Biochemist: The target is a winged helix-turn-helix domain-containing protein from Actinomycetes: MALTATEARLLALLAESPEHVFSRDEILGAVFSSDDALSSVDTYVHYIRRKASPEIIETVRGRGYRAGSSA

The starting antibody Fv, numbered sequentially along each chain, is: VH: EVQLVQSGAEVKKPGESLKISCKGSGYTFTDHLIGWVRQMPGKGLEWMGDIIPDISKTTYSEKFKVQVTISADKSISTAYLQWSSLKASDTAMYYCARAQVFLFRGTLVLMAYWGQGTLVTVSS VL: DIVMTQTPLSLSVTPGQPASISCRSSQSLESGRFVRYLHWYLQKPGQSPQLLIYKTSDRASGVPDRFSGSGSGTDFTLKISRVEAEDVGVYYCSQMSVFSATFGQGTKVEIK

Structural biologist: All structures and effects here are a model's predictions, not measurements, and real binding may differ.

Biochemist: With light Val98Arg, is binding tightened or loosened?

Structural biologist: Loosened, by the look of the prediction. A small hydrophobic side chain in CDR-L3 becomes long and positive. Neither this variant nor the starting design, our reference, docks reliably, so contacts can't explain it.

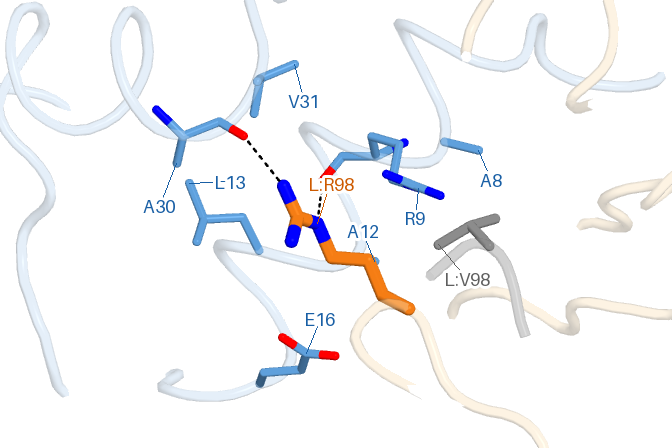
Light Val98Arg, with the old side chain gray, the new one orange and target residues blue, including Ala8, Arg9 and Ala12. The close-ups each come from a single predicted structure, whose polar contacts are dashed; the description keeps to bonds found in a majority of the models.

Biochemist: Does light Phe34Tyr strengthen binding?

Structural biologist: No, predicted binding stays about the same. The CDR-L1 ring gains a hydroxyl, and its placement remains uncertain.

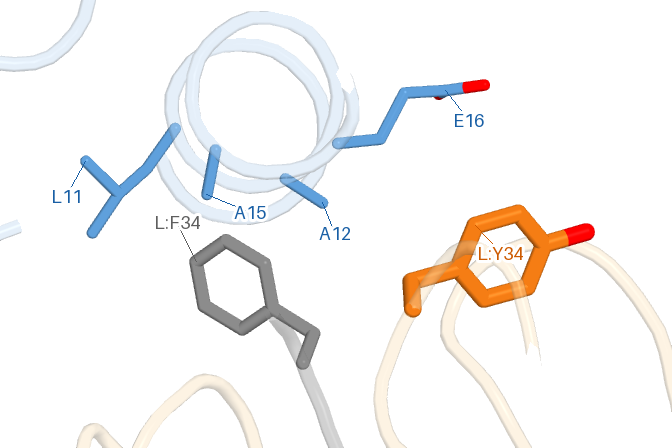
Light Phe34Tyr with target Leu11, Ala12, Ala15 and Glu16.

Biochemist: How would you rate heavy Asp54Phe with heavy Lys57Asp?

Structural biologist: Most likely harmful, as modelled. CDR-H2 trades an acid for a ring and reverses a nearby charge. Without a dependable pose, I can't say why or blame either substitution.

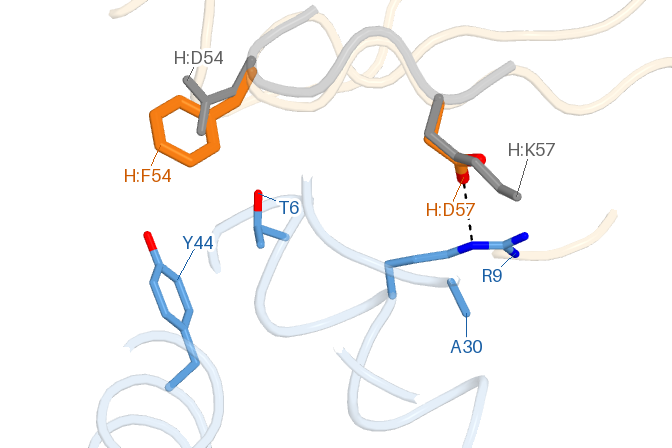
Heavy Asp54Phe and Lys57Asp, the old binder overlaid on the new pose, with target Thr6, Arg9, Ala30 and Tyr44.

Biochemist: What happens to binding in the heavy Phe102Trp variant?

Structural biologist: It's expected to stay put. The larger aromatic in CDR-H3 leaves the docking unresolved.

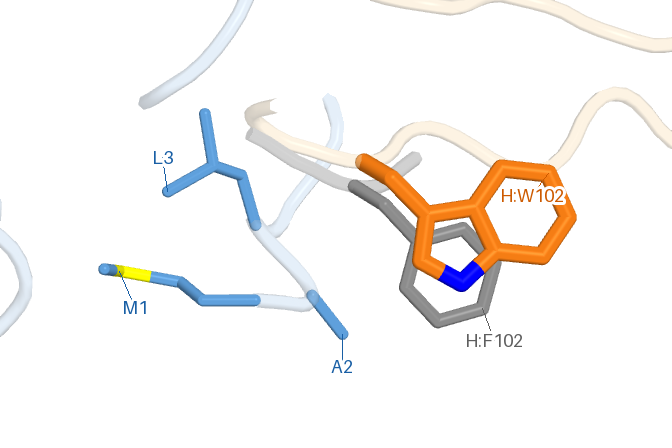
Heavy Phe102Trp with target Met1, Ala2 and Leu3.

Biochemist: Does heavy Asp31Phe tighten or loosen binding?

Structural biologist: Seemingly neither, in the model. This CDR-H1 residue can now be placed, resting on target Thr4 with a backbone-to-backbone hydrogen bond to Ala5. Those contacts bring no clear advantage, so the reference keeps aspartate.

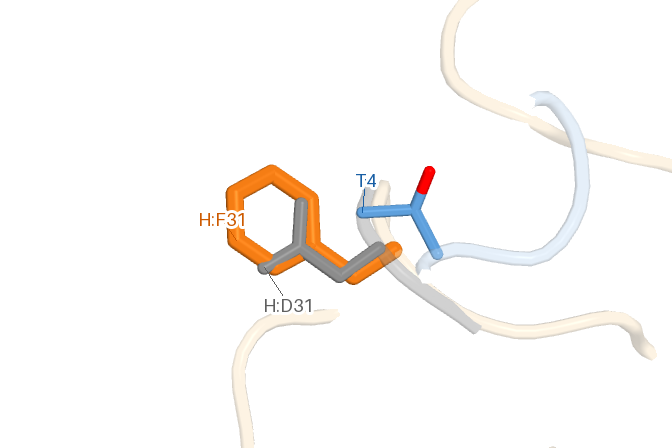
Heavy Asp31Phe with target Thr4.

Biochemist: Do heavy Phe102Ile and light Phe99Asn together strengthen binding?

Structural biologist: No, predicted binding gets weaker. Both CDR3 loops lose a ring, which might cost hydrophobic packing, but the poses are too uncertain to tell.

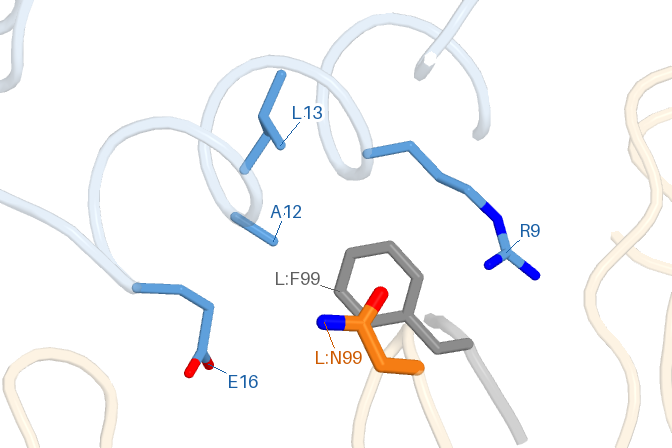
Light Phe99Asn with target Arg9, Ala12, Leu13 and Glu16.

Biochemist: Rate light Phe99Leu on its own.

Structural biologist: Harmful, the prediction suggests. There are no trustworthy contacts to compare, but leucine is also nonpolar, so hydrophobicity alone seems insufficient here.

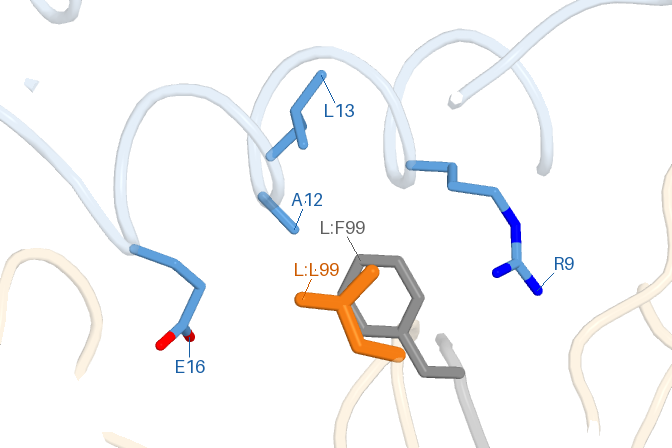
Light Phe99Leu with target Arg9, Ala12, Leu13 and Glu16.

Biochemist: What happens with light Val98Pro?

Structural biologist: Computed binding holds level, still without a settled pose. Since arginine fares worse, this position may prefer something compact and uncharged.

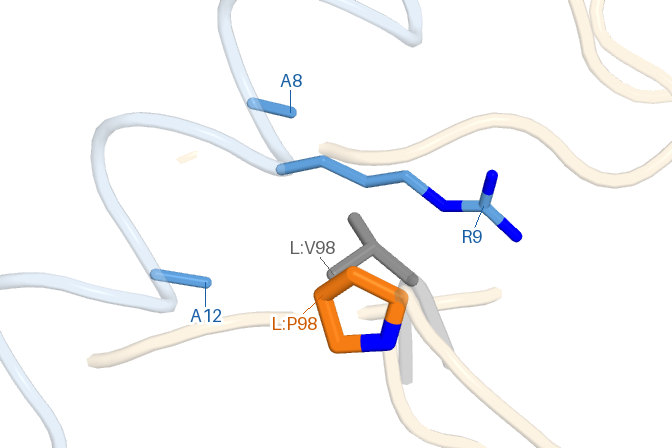
Light Val98Pro with target Ala8, Arg9 and Ala12.

Biochemist: With heavy Ile55Thr, is binding tightened or loosened?

Structural biologist: Greatly tightened, by the look of the model, and this becomes the reference. With isoleucine the docking is uncertain; threonine in CDR-H2 hydrogen-bonds to the backbone of target Val31 and nestles against Val31 and Phe32. Its hydroxyl probably satisfies a backbone group that isoleucine can't, while its methyl still offers packing.

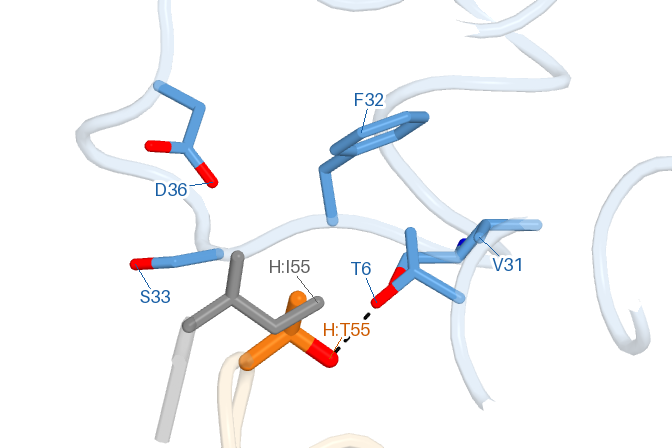
Heavy Ile55Thr with target Val31, Phe32 and Ser33.

Biochemist: Does heavy Asp50Leu strengthen binding?

Structural biologist: No, it's predicted to stay about the same. Aspartate forms a salt bridge with target Arg9, whereas leucine finds no lasting partner. Heavy Lys57 shifts its packing from target Phe32 to Arg9, and heavy Ile52 leaves target Thr6. The bridge appears dispensable.

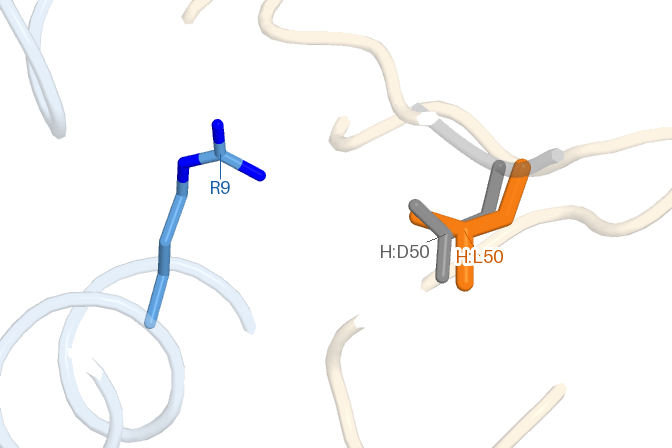
Heavy Asp50Leu with target Arg9.

Biochemist: How does heavy Leu33Phe rate?

Structural biologist: Beneficial, according to the prediction, and it joins the reference. Leucine in CDR-H1 touches only target Ala5, while phenylalanine also reaches Arg9, a helical turn along. The broader ring plausibly covers more of that helix face.

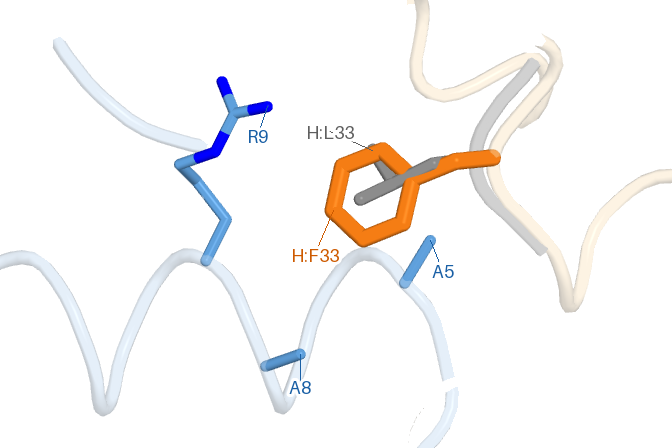
Heavy Leu33Phe with target Ala5, Ala8 and Arg9.

Biochemist: What happens with heavy Thr58Gln plus light Phe99Val?

Structural biologist: Binding is expected to stay put. Either residue at heavy 58 just grazes target Arg9. Light Phe99 lies against target Arg9, Ala12 and Glu16, while valine only brushes Glu16, and light Val98 loses Arg9 too. New packing may compensate: heavy Phe33 on target Ala8, and light Phe34 on target Ala12.

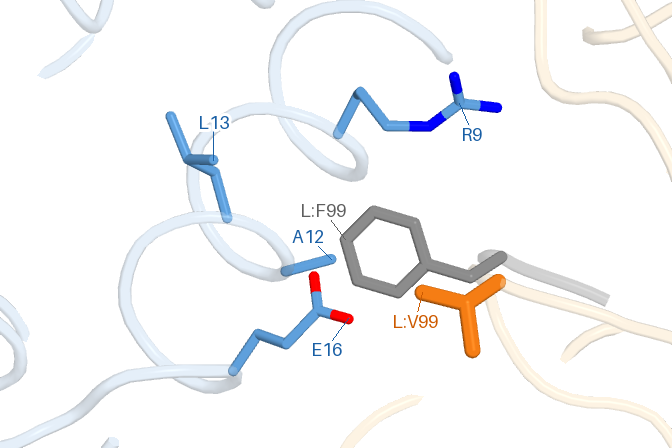
Light Phe99Val with target Arg9, Ala12, Leu13 and Glu16.

Biochemist: Is binding tighter or looser with heavy Thr58Ser?

Structural biologist: Seemingly neither, as computed. The faint contact with target Arg9 disappears, so threonine's methyl probably matters little. Elsewhere, heavy Phe33 gains target Ala8, and light Arg33 loses its hydrogen bond to target Glu16.

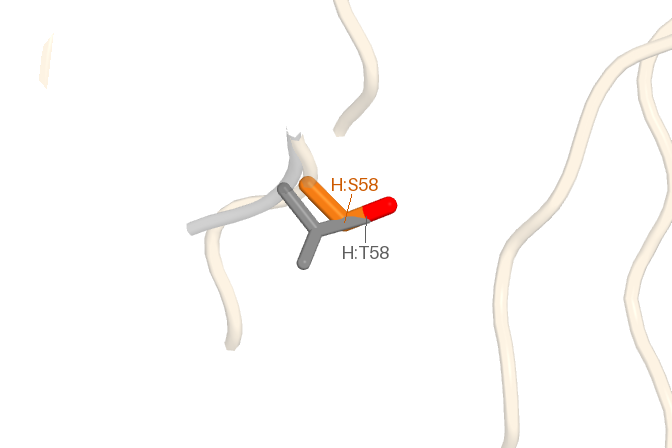
Heavy Thr58Ser, with no target residue near enough to draw.

Biochemist: Do heavy Val101Ile and Leu103Ile strengthen binding?

Structural biologist: No, predicted binding gets far weaker. In the reference, these CDR-H3 residues pair backbone to backbone with the target, Val101 with target Leu3 and Leu103 with target Met1. Val101 also packs against target Leu3 and Ala8, and Leu103 against target Met1, Leu3, Ala52 and Ile56.

Both hydrogen bonds vanish in the variant, leaving heavy Ile101 on target Ala5 and Ala8, and heavy Ile103 on Leu3 alone. Heavy Thr55 and light Arg33 lose their hydrogen bonds too, and light Phe99 leaves target Glu16. Altered bulk or branching may unseat the loop and shift the whole interface, though either substitution could be responsible.

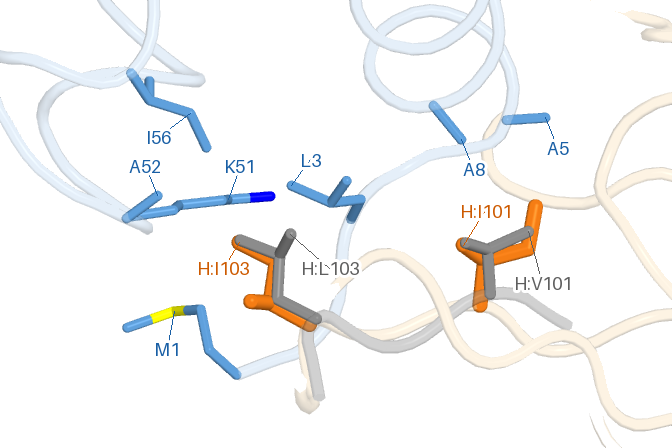
Heavy Val101Ile and Leu103Ile with target Met1, Leu3, Ala5, Ala8, Ala52 and Ile56.

Biochemist: Rate light Arg33Tyr.

Structural biologist: Most likely neutral, as modelled. Arginine leans on target Glu16 and hydrogen-bonds to its backbone. Tyrosine instead meets target Ala15 and Ala67 and bonds to the Gly68 backbone, apparently an even trade.

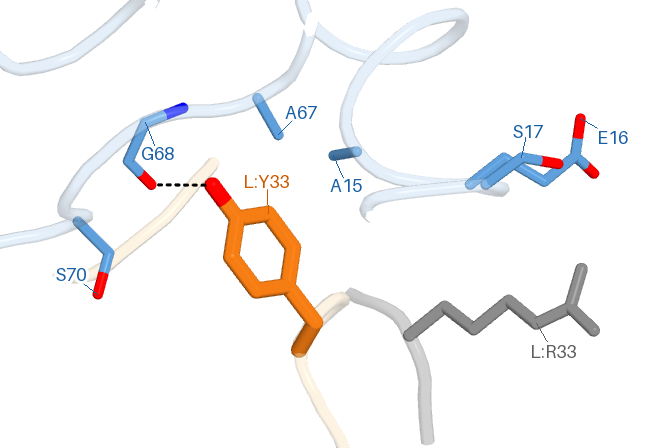
Light Arg33Tyr with target Ala15, Glu16, Ala67 and Gly68.

Biochemist: What happens with heavy Lys57His and light Phe99Leu?

Structural biologist: Binding is expected to go down. Histidine keeps lysine's packing against target Ala30, Val31 and Phe32, but bonds to the backbone of Ala30 and Phe32 instead of Gly29. Light Leu99 retains target Glu16 and gives up Arg9 and Ala12. Target Arg9 also loses heavy Asp50 and light Val98, although light Phe34 gains target Ala12 and Ala15. Leucine's earlier result makes it a suspect, but histidine's share is unknown.

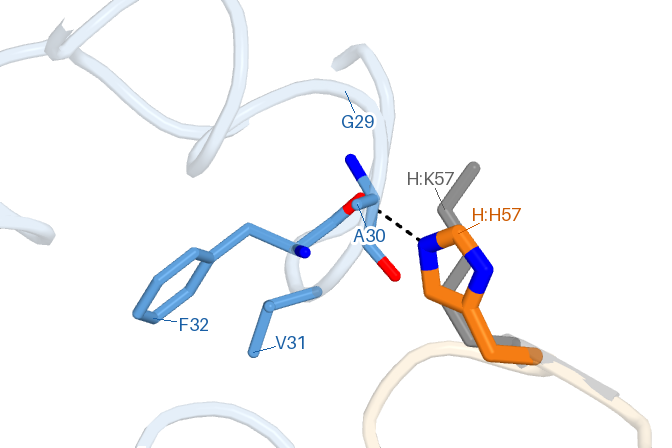
Heavy Lys57His with target Gly29, Ala30, Val31 and Phe32.

Biochemist: With heavy Lys57Gln and Thr107Leu, is binding tightened or loosened?

Structural biologist: Tightened, the model suggests, and both enter the reference. Glutamine keeps lysine's bond to the target Gly29 backbone and its packing against Ala30 and Val31. It now bonds to the target Phe32 backbone, and both touches and hydrogen-bonds to Arg9, which a neutral amide may approach more easily than a positive lysine. Heavy Thr107 only skims target Leu3 and Leu11, whereas leucine settles onto nonpolar Ala12.

Heavy Thr58 gains a bond to target Arg9, and light Arg33 and Phe34 reach target Ala15. The heavy Asp50 salt bridge goes, as does the packing of heavy Ile52 on target Thr6 and heavy Val101 on target Leu3. Neither substitution can be credited alone.

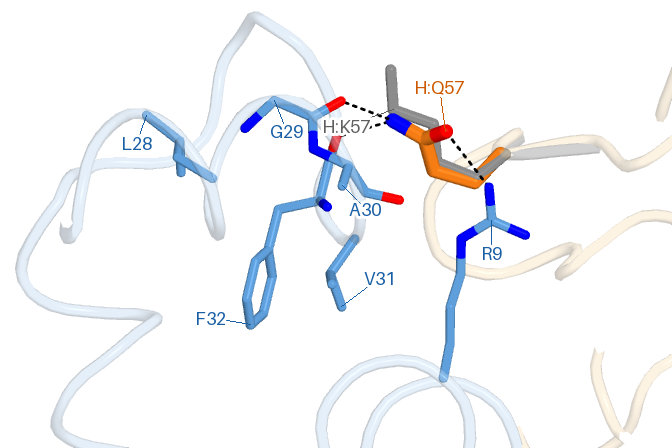
Heavy Lys57Gln with target Arg9, Gly29, Ala30, Val31 and Phe32.

Biochemist: Do heavy Phe33Arg and Thr55Tyr strengthen binding?

Structural biologist: No, computed binding gets much weaker. Arginine still touches target Ala5, but tyrosine gives up threonine's bond to target Val31 and lies against Thr6, Phe32 and Asp36. Heavy Gln57 loses target Gly29 and Ala30, and heavy Thr58 loses target Arg9, though heavy Asp54 gains a bond to target Thr6. The bulky ring may displace CDR-H2, or the new charge may repel Arg9; this variant can't separate them.

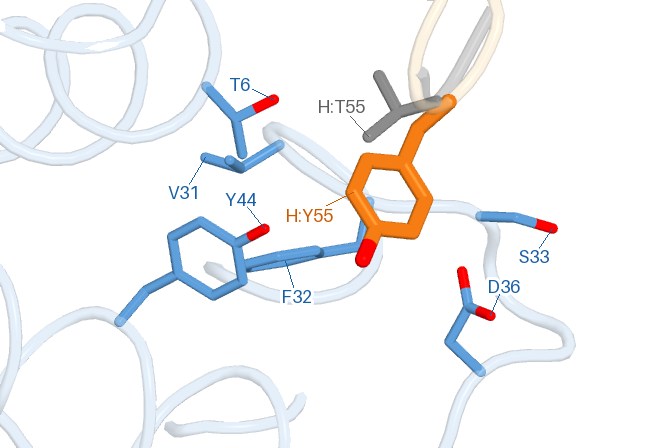
Heavy Thr55Tyr with target Thr6, Val31, Phe32 and Asp36.

Biochemist: Which design ranks best overall?

Structural biologist: The one carrying heavy Leu33Phe, Ile55Thr, Lys57Gln and Thr107Leu: VH: EVQLVQSGAEVKKPGESLKISCKGSGYTFTDHFIGWVRQMPGKGLEWMGDIIPDTSQTTYSEKFKVQVTISADKSISTAYLQWSSLKASDTAMYYCARAQVFLFRGLLVLMAYWGQGTLVTVSS VL: DIVMTQTPLSLSVTPGQPASISCRSSQSLESGRFVRYLHWYLQKPGQSPQLLIYKTSDRASGVPDRFSGSGSGTDFTLKISRVEAEDVGVYYCSQMSVFSATFGQGTKVEIK

Its interface is confidently modelled, and its predicted binding is far better than the start's.

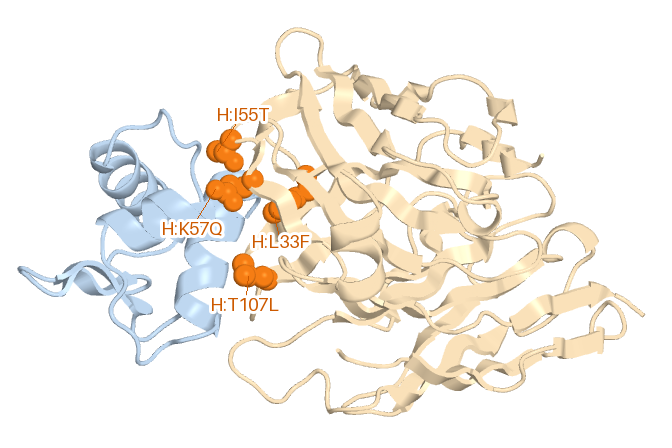
The whole final complex, target pale blue and binder pale orange, with side chains that differ from the start as orange spheres.

Biochemist: What does this target want from a binder?

Structural biologist: The predictions favor neutral hydrogen bonders against the target backbone from Gly29 to Phe32: above all a small threonine at heavy 55, and perhaps glutamine at heavy 57, which also engages target Arg9. Along the target helix from Ala5 to Glu16, they favor nonpolar cover, with phenylalanine at heavy 33 and light 99, something compact at light 98, and possibly leucine at heavy 107. At the target's N-terminus, they favor keeping heavy Val101 and Leu103 with their backbone pairing.

They argue against isoleucine at heavy 55, arginine at light 98 and leucine at light 99. The combinations most to avoid, by these predictions, are isoleucines at heavy 101 and 103, and heavy Arg33 with Tyr55, both of which cost hydrogen bonds to the target's backbone.